Side-chain replacements in a minibinder against a RimJ/RimL family N-acetyltransferase

The target, a RimJ/RimL family protein N-acetyltransferase from Alphaproteobacteria: MPIPTVRLRAPCDTDVEARMIHPPSPEILRMYGYTGKFAGATSRRAAEQWLQQIRESDWGQVIEVDGRLAGQVRLHDLNREDRRARLAIGLVAEAFLGRGIGRAAIALALEQAFGEMGLHRVDLRVLAFNARAIRCYEAAGFRREGVERETVLMDGVWQDDVIMSILEGEYRTCKHADEA

The starting binder, which served as the first reference: MTEEEFEKKIKKLNEEGAKAFDKFMSGEYTDEQYDAFIKKQIEQFREVYKEYYGEDPEEYKEELDEEFEKELKKR

Structure prediction before any mutation:
């Protein structure tokens, strides 16, 4: 079974066309709380907005798998005084799910966060029903720390966000163990 | 079509996409072969969505894109 080669790179203008080849995924978008209608294709405007989101983040990269655009990962809401930022990650197609791509991208982002960026804390929000994503974040060393109650309305039902975080000391302990 | 039929068709298309990606990663598909598969799959998704909603998804693209971006930014 092939193992994906995951790397992160800066966005470029040709990523607009590359993003457009992946239609919106109902499964992926529902994990972000979207419940509206779905288009059968990603428009140029949507792809441009997707790319701009990466460019306007404090730190943002395209996730590339075996040379193909697969998603994005960002650190945003950077607070330099408190040395913290928020992680956001998303893959663009269901074909990329369940292959360790997200986990590899998270690991690379944390290496940047706790390395060059000198952060103490990285946190994130994830919908409570998204058990797969929560397990992925736990495997990357994140811990559950709280719940933002009833923050998202989906089809008339209020959903909670789980708050998860990883501290620099926890990251370094985990990374040291892996290297030994 | 029903919601159940729609979800089944979308699931099938996604499973086919996963298999094609495996072929690309293994080297069975060249870049050109994978690109050709992707072009075909884009049209297959558009057809399923048109059948389910009863309308051409292209005509509603801008409204859907705005809602999509709003939801992403909330996170």
């Amino acid at each position: 079974m092939p193992i994906p080669t995951v790397r992160l790179r800066a966005p470029c203008d040709t990523d607009v066309e590359a993003r457009m080849i992946h239609p919106p995924s109902p499964e992926i978008l529902r994990m972000y709380g979207y419940t509206g209608k779905f288009a059968g294709a990603t428009s140029r405007r949507a792809a441009e907005q997707w790319l701009q989101q990466i460019r306007e983040s404090d730190w943002g990269q395209v996730i590339e798998v075996d040379g193909r655009l697969a998603g994005q990962v960002r650190l945003h809401d950077l607070n330099r005084e408190d040395r913290r930022a928020r992680l956001a990650i998303g893959l663009v197609a269901e074909a990329f799910l369940g292959r360790g791509i997200g986990r590899a991208a998270i690991a690379l982002a944390l290496e940047q966060a706790f390395g060059e960026m000198g952060l103490h804390r990285v946190d994130l929000r994830v919908l409570a029903f998204n058990a797969r994503a929560i397990r992925c974040y736990e495997a990357a060393g994140f811990r559950r720390e709280g719940v933002e109650r009833e923050t998202v309305l989906m089809d008339g039902v209020w959903q909670d966000d789980v708050i998860m975080s990883i501290l620099e000391g926890e990251y370094r302990t985990c990374k040291h163990a892996d290297e030994a | 079509m029903t919601e159940e039929e729609f979800e089944k068709k979308i699931k099938k298309l996604n499973e086919e996409g996963a298999k094609a990606f495996d072929k690309f990663m293994s080297g069975e598909y060249t870049d050109e072969q994978y690109d050709a598969f992707i072009k075909k799959q884009i049209e297959q998704f558009r057809e399923v969505y048109k059948e389910y909603y009863g309308e051409d998804p292209e005509e509603y693209k801008e409204e859907l894109d705005e809602e999509f971006e709003k939801e992403l930014k909330k996170r």

Every structure and every effect on binding described here came from computation, not experiment.

1. The binder bearing p.Asp22Arg + p.Asp65Arg was predicted to stick to the target far worse than the reference. Asp22 in helix 1 had formed a salt bridge with target Arg99, and Asp65 in helix 3 a hydrogen bond with target Ser43. The mutant could not be placed reliably, perhaps because Arg22 repelled Arg99.

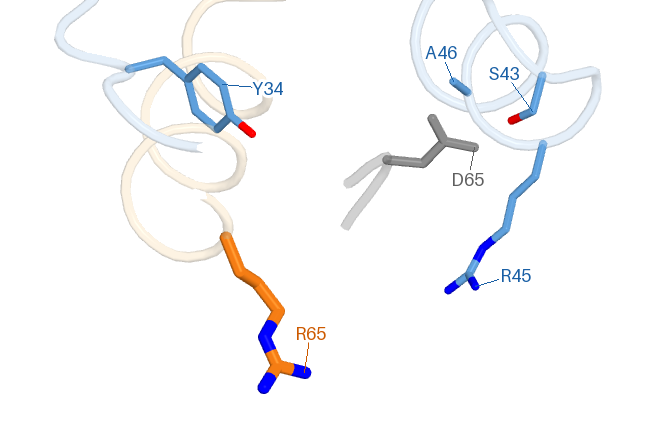
p.Asp65Arg, overlaid on the reference pose near target Ser43 and Arg45, with the old side chain gray, the new orange and target residues blue. These views use one predicted model apiece and draw its polar contacts as dashes; a bond that most other predictions lack is treated as absent in the text.

2. With p.Asn14Leu + p.Tyr53Glu, the binder gripped the modelled target far worse. Asn14 had hydrogen-bonded to target Glu94, while Tyr53 in helix 2 had rested on target Lys37 and bonded to the backbone of target Phe38. No dependable binding mode emerged, plausibly because leucine cannot make Asn14's bond and glutamate lacks a ring.

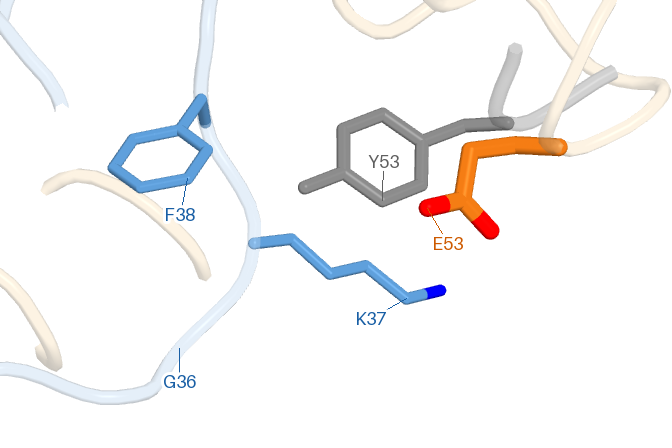
p.Tyr53Glu beside target Gly36, Lys37 and Phe38.

3. The p.Ile42Ala + p.Glu66Asp mutant was expected to bind more avidly than the reference. In helix 2, Ile42 had leaned on target Ile21; Ala42 met target Pro23 instead, and binder Ile38 gained contact with target His22. Asp66 kept the salt bridge to target Arg45. Shorter side chains may have let the surfaces settle together. This mutant became the reference.

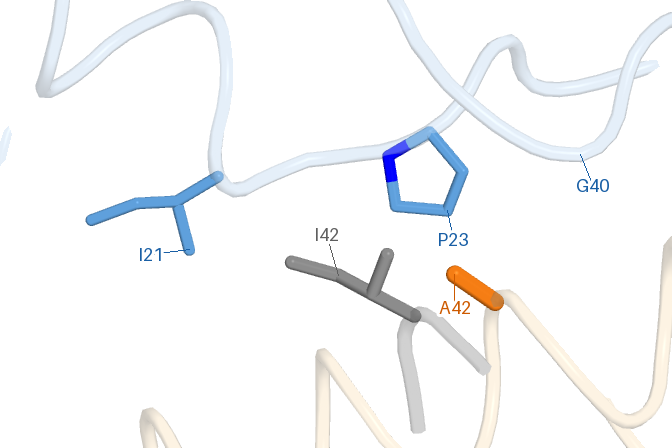
p.Ile42Ala with target Ile21, Pro23 and Gly40.

4. Carrying p.Asp35Glu + p.Tyr53Met + p.Leu64Tyr, the binder greatly underperformed the reference in predicted binding. Glu35 gave up the salt bridge to target Arg68, and Met53, lacking a hydroxyl, lost the bond to target Phe38. Tyr64 spread from target Lys37 onto Pro24, Leu29 and Tyr34, but that wider contact apparently did not compensate.

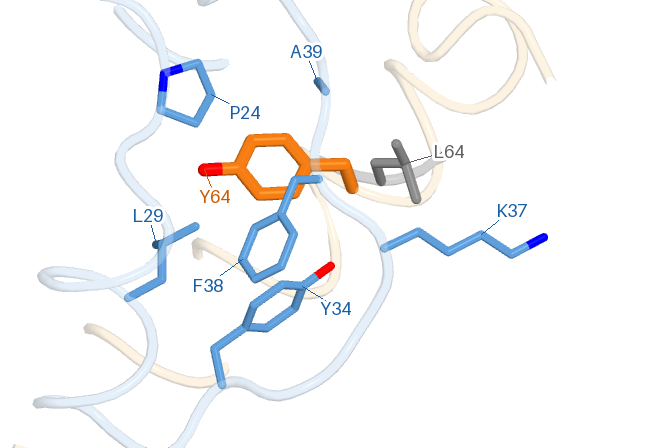
p.Leu64Tyr among target Pro24, Leu29, Tyr34 and Lys37.

5. What p.Tyr34Phe + p.Asp66Glu produced was essentially unaltered predicted binding. The binder shifted, carrying its residue 34 from target Arg68 to Glu17, Met20 and Ile21. Glu66 found no lasting partner, and hydrogen bonds to target Glu94 and Arg99 disappeared. New packing may have offset those losses. The reference stayed unchanged.

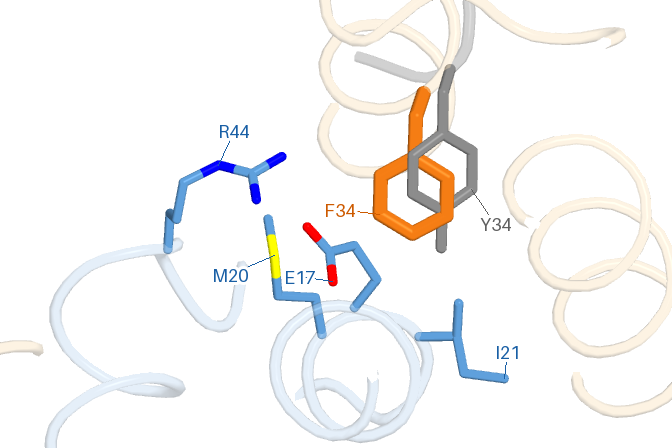
p.Tyr34Phe near target Glu17, Met20 and Ile21, with the old binder overlaid on the new pose.

6. As far as computed binding went, p.Phe6Ala + p.Asp35Ser + p.Glu71Tyr was beneficial. Position 6 made no persistent target contact before or after, and Ser35 exchanged the salt bridge to target Arg68 for a hydrogen bond. In helix 3, Glu71 had touched only target Tyr34, whereas Tyr71 also covered Leu29 and Tyr32. A ring plausibly suited this hydrophobic patch, though its contribution was not isolated. All three replacements entered the reference.

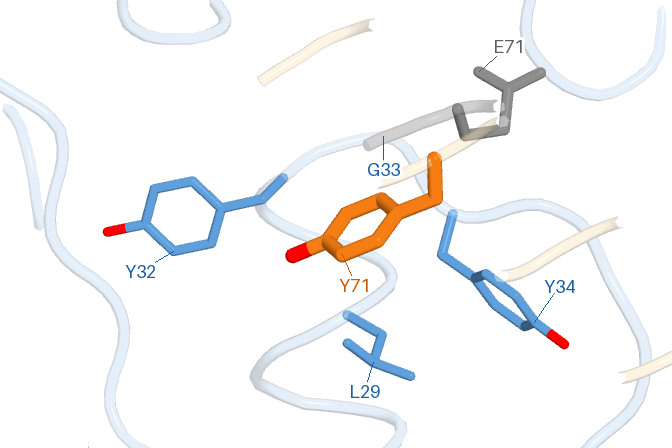
p.Glu71Tyr with target Leu29, Tyr32, Gly33 and Tyr34.

7. The binder bearing p.Ile38Asn + p.Ala42Ile was predicted to stick far worse than the reference. Asn38 traded packing against target Ile21 and His22 for a bond to the Ile21 backbone. Ile42 pressed on target Pro23 and Gly40, which alanine had only grazed, and on Ala41. The binder moved, losing hydrogen bonds to target Glu94 and Arg99, possibly because of the added bulk.

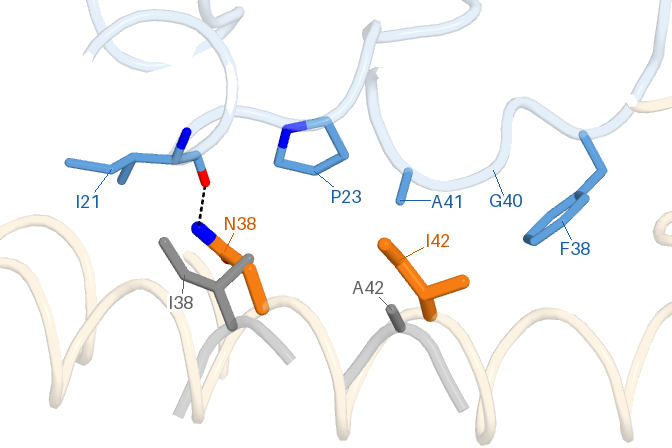
p.Ile38Asn + p.Ala42Ile near target Ile21, Pro23 and Gly40, with the old binder overlaid on the new pose.

8. With p.Leu64Asn + p.Arg75Ala, the computed grip was far worse. Leu64 had lain against target Lys37 and Phe38, but polar Asn64 held on to neither. At the binder's C-terminus, Ala75 still touched target Tyr32 but lost the salt bridge to Asp161 and a hydrogen bond to Arg74. Either replacement could have been costly.

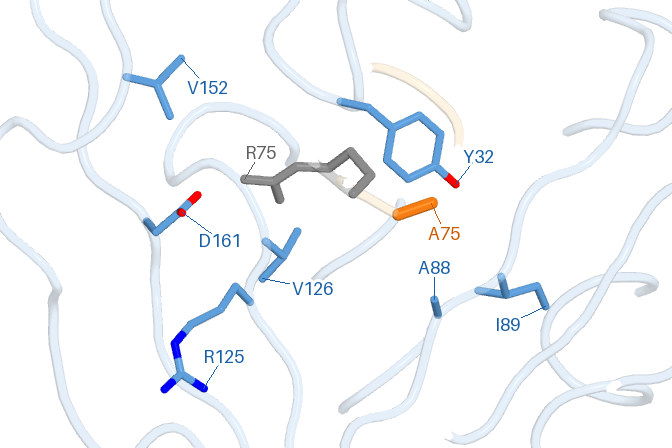
p.Arg75Ala with target Tyr32, Arg125 and Asp161.

9. The p.Ser35Asp + p.Ala42Leu + p.Leu72Phe mutant was expected to bind less avidly than the reference. Asp35 restored the salt bridge to target Arg68, Leu42 packed against target Ile21, Pro23 and Ala41, and Phe72 added target Trp50 to leucine's contacts. However, binder Phe68 lost Trp50 and binder Ile38 lost target His22, suggesting that larger side chains displaced useful packing.

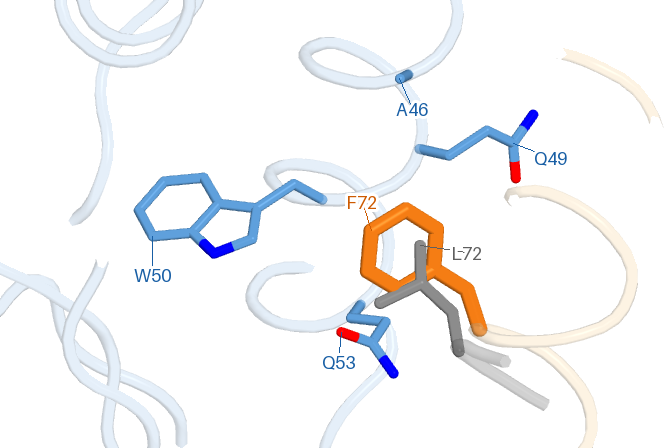
p.Leu72Phe beside target Gln49, Trp50 and Gln53.

10. Carrying p.Tyr53Phe + p.Tyr71Glu + p.Arg75Lys, the binder fell far short of the reference in predicted binding. Its position on the target became uncertain. The replacements removed the hydroxyl that had bonded to target Phe38, the ring covering target Leu29 and Tyr32, and the guanidinium paired with target Asp161; their effects could not be separated.

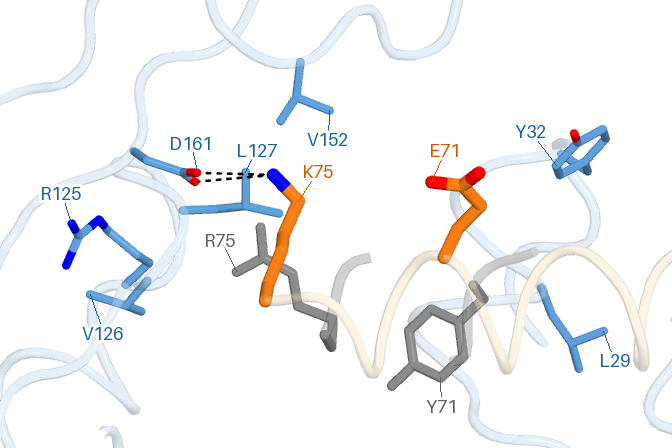
p.Arg75Lys + p.Tyr71Glu with target Leu29, Tyr32 and Asp161.

11. What p.Ala18Gly + p.Tyr34Val produced was much weaker predicted binding, with no trustworthy pose. The Ala18 backbone had bonded to target Arg99, and binder Tyr34 had lain against target Arg68. Glycine may have loosened helix 1. Because phenylalanine had been tolerated at position 34, losing the ring might also have mattered.

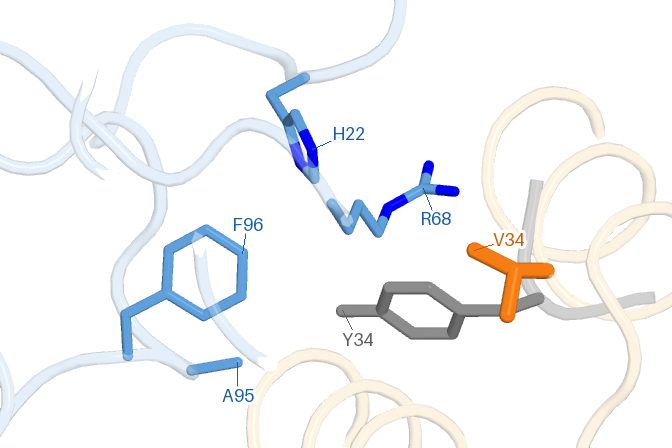
p.Tyr34Val, overlaid on the reference pose near target His22, Arg68 and Phe96.

12. For computed binding, p.Glu69Lys + p.Arg75Lys was strongly detrimental. Glu69 in helix 3 had formed a salt bridge with target Arg45 and a hydrogen bond with target Gln49; Lys69 merely brushed Gln49. Binder Asp66 also lost Arg45, and Lys75 lost target Asp161. A positive charge probably sat poorly beside Arg45.

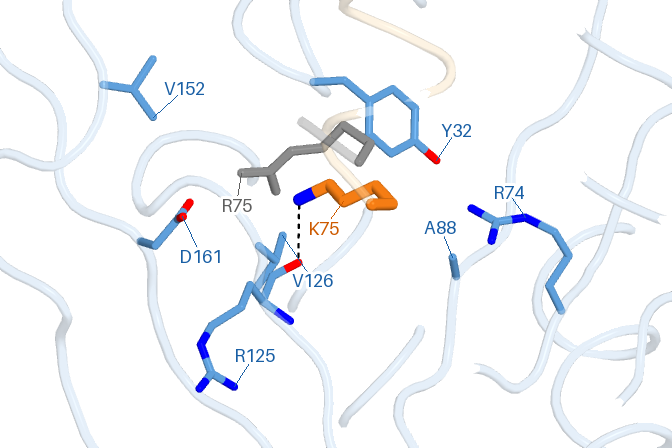
p.Arg75Lys with target Tyr32, Arg74 and Asp161.

13. The binder bearing p.Asp22Glu + p.Tyr49Asn was predicted to stick far worse than the reference and could not be positioned with confidence. Glu22 retained the charge that had paired with target Arg99 but lengthened its reach. Asn49, in helix 2, was perhaps too small and polar to replace the ring against target Phe38 and Ala39.

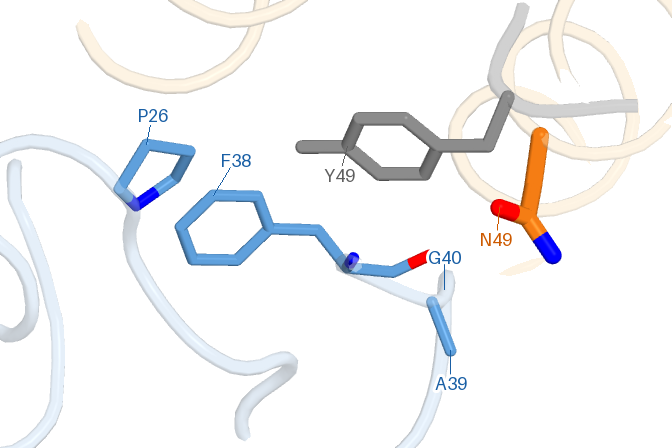
p.Tyr49Asn, overlaid on the reference pose near target Phe38, Ala39 and Gly40.

14. With p.Leu72Lys + p.Arg75Lys, the modelled grip was far worse. Leu72 had nestled against target Gln49 and Gln53, whereas Lys72 only skimmed target Gln72 and Arg74. Lys75 left target Tyr32 for Leu127 but kept the Asp161 salt bridge, so that pairing alone was apparently insufficient.

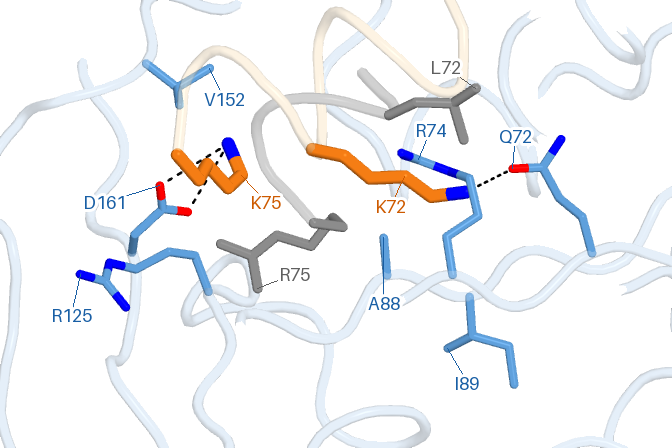
p.Arg75Lys + p.Leu72Lys near target Gln72, Arg74 and Asp161, with the old binder overlaid on the new pose.

15. The p.Glu55Arg + p.Arg75Glu mutant was expected to bind far less avidly than the reference. Both charge reversals broke salt bridges. Arg55, in the loop before helix 3, lost target Lys37, while Glu75 left target Asp161 and hydrogen-bonded to target His76. Repulsion between like charges was a plausible cause.

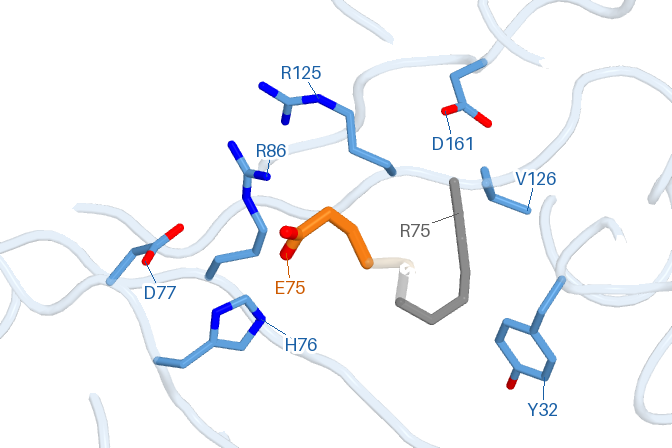
p.Arg75Glu with target Tyr32, His76 and Asp161.

16. Carrying p.Ser35Ala + p.Tyr49Leu + p.Glu69Lys, the binder greatly underperformed the reference in predicted binding, and no convincing complex emerged. Ala35 lacked the hydroxyl that had engaged target Arg68, Leu49 lacked the ring that had met target Phe38, and Lys69 reversed the charge facing target Arg45. Any of these could have contributed.

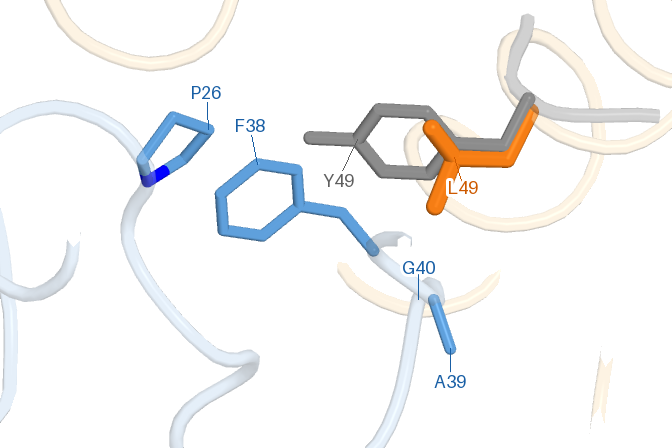
p.Tyr49Leu, overlaid on the reference pose near target Phe38, Ala39 and Gly40.

17. What p.Asp31His + p.Lys61Arg produced was tighter predicted binding. Asp31 in helix 2 had formed a salt bridge with target Arg68; His31 instead lay against it and hydrogen-bonded through both side chain and backbone. In helix 3, Lys61 had scarcely reached target Ser43, whereas Arg61 packed there and bonded to the backbone of target Ala41. Combining packing with hydrogen bonds may have helped at either site. Both replacements were kept.

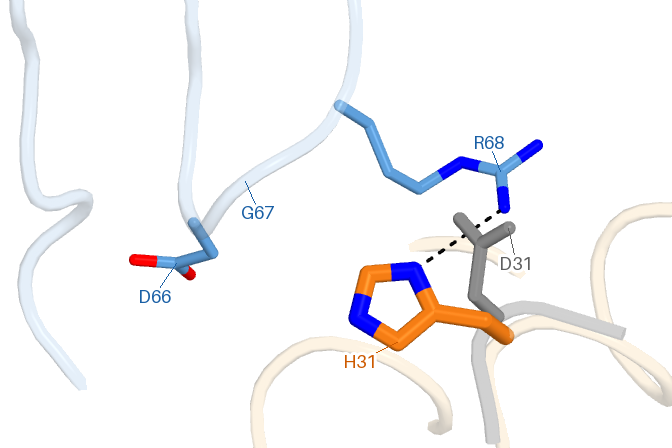
p.Asp31His beside target Asp66, Gly67 and Arg68.

This last mutant was the best design overall, predicted to bind far better than the start, with a confidently modelled interface. It combined p.Phe6Ala + p.Asp31His + p.Asp35Ser + p.Ile42Ala + p.Lys61Arg + p.Glu66Asp + p.Glu71Tyr.

Its sequence: MTEEEAEKKIKKLNEEGAKAFDKFMSGEYTHEQYSAFIKKQAEQFREVYKEYYGEDPEEYREELDDEFEKYLKKR

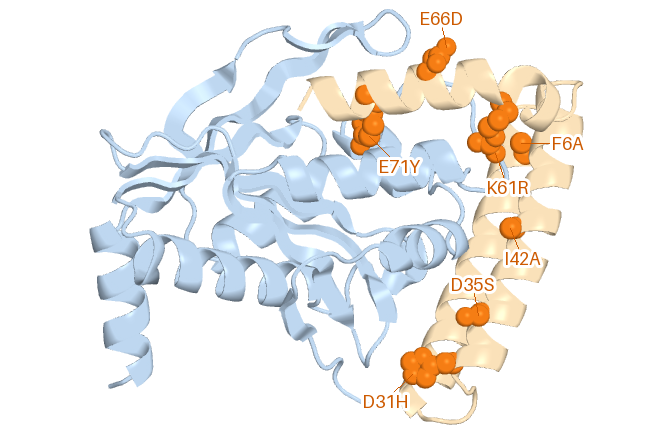
The final complex, with the target pale blue, the binder pale orange and side chains that differ from the start as orange spheres.

Because replacements came in groups, each positional preference remained an inference. In binder helix 1, the predictions favored keeping Asn14 against target Glu94, and Ala18, Phe21 and Asp22 around target Arg99. In helix 2, they favored hydrogen-bonding His31 and Ser35 and an aromatic residue 34 around target Arg68, hydrophobic Ile38 against target Ile21, a small residue 42, and tyrosines at 49 and 53 along target Lys37 to Gly40.

Further along the binder, they favored acidic Glu55 facing target Lys37, Arg61 reaching the backbone of target Ala41, and acidic residues at 65, 66 and 69 around target Arg45. Leucines at 64 and 72, Phe68 on target Trp50 and Tyr71 over target Leu29 and Tyr32 supplied the packing. Every mutant lacking the terminal Arg75 fared far worse, even though its final contact was with the backbone of target Arg125 rather than with Asp161.

The predictions argued against positive charges facing target Lys37, Arg45 or Arg99, against bulk at binder position 42, and against giving up the interface rings or putting polar side chains in place of Ile38, Leu64 or Leu72.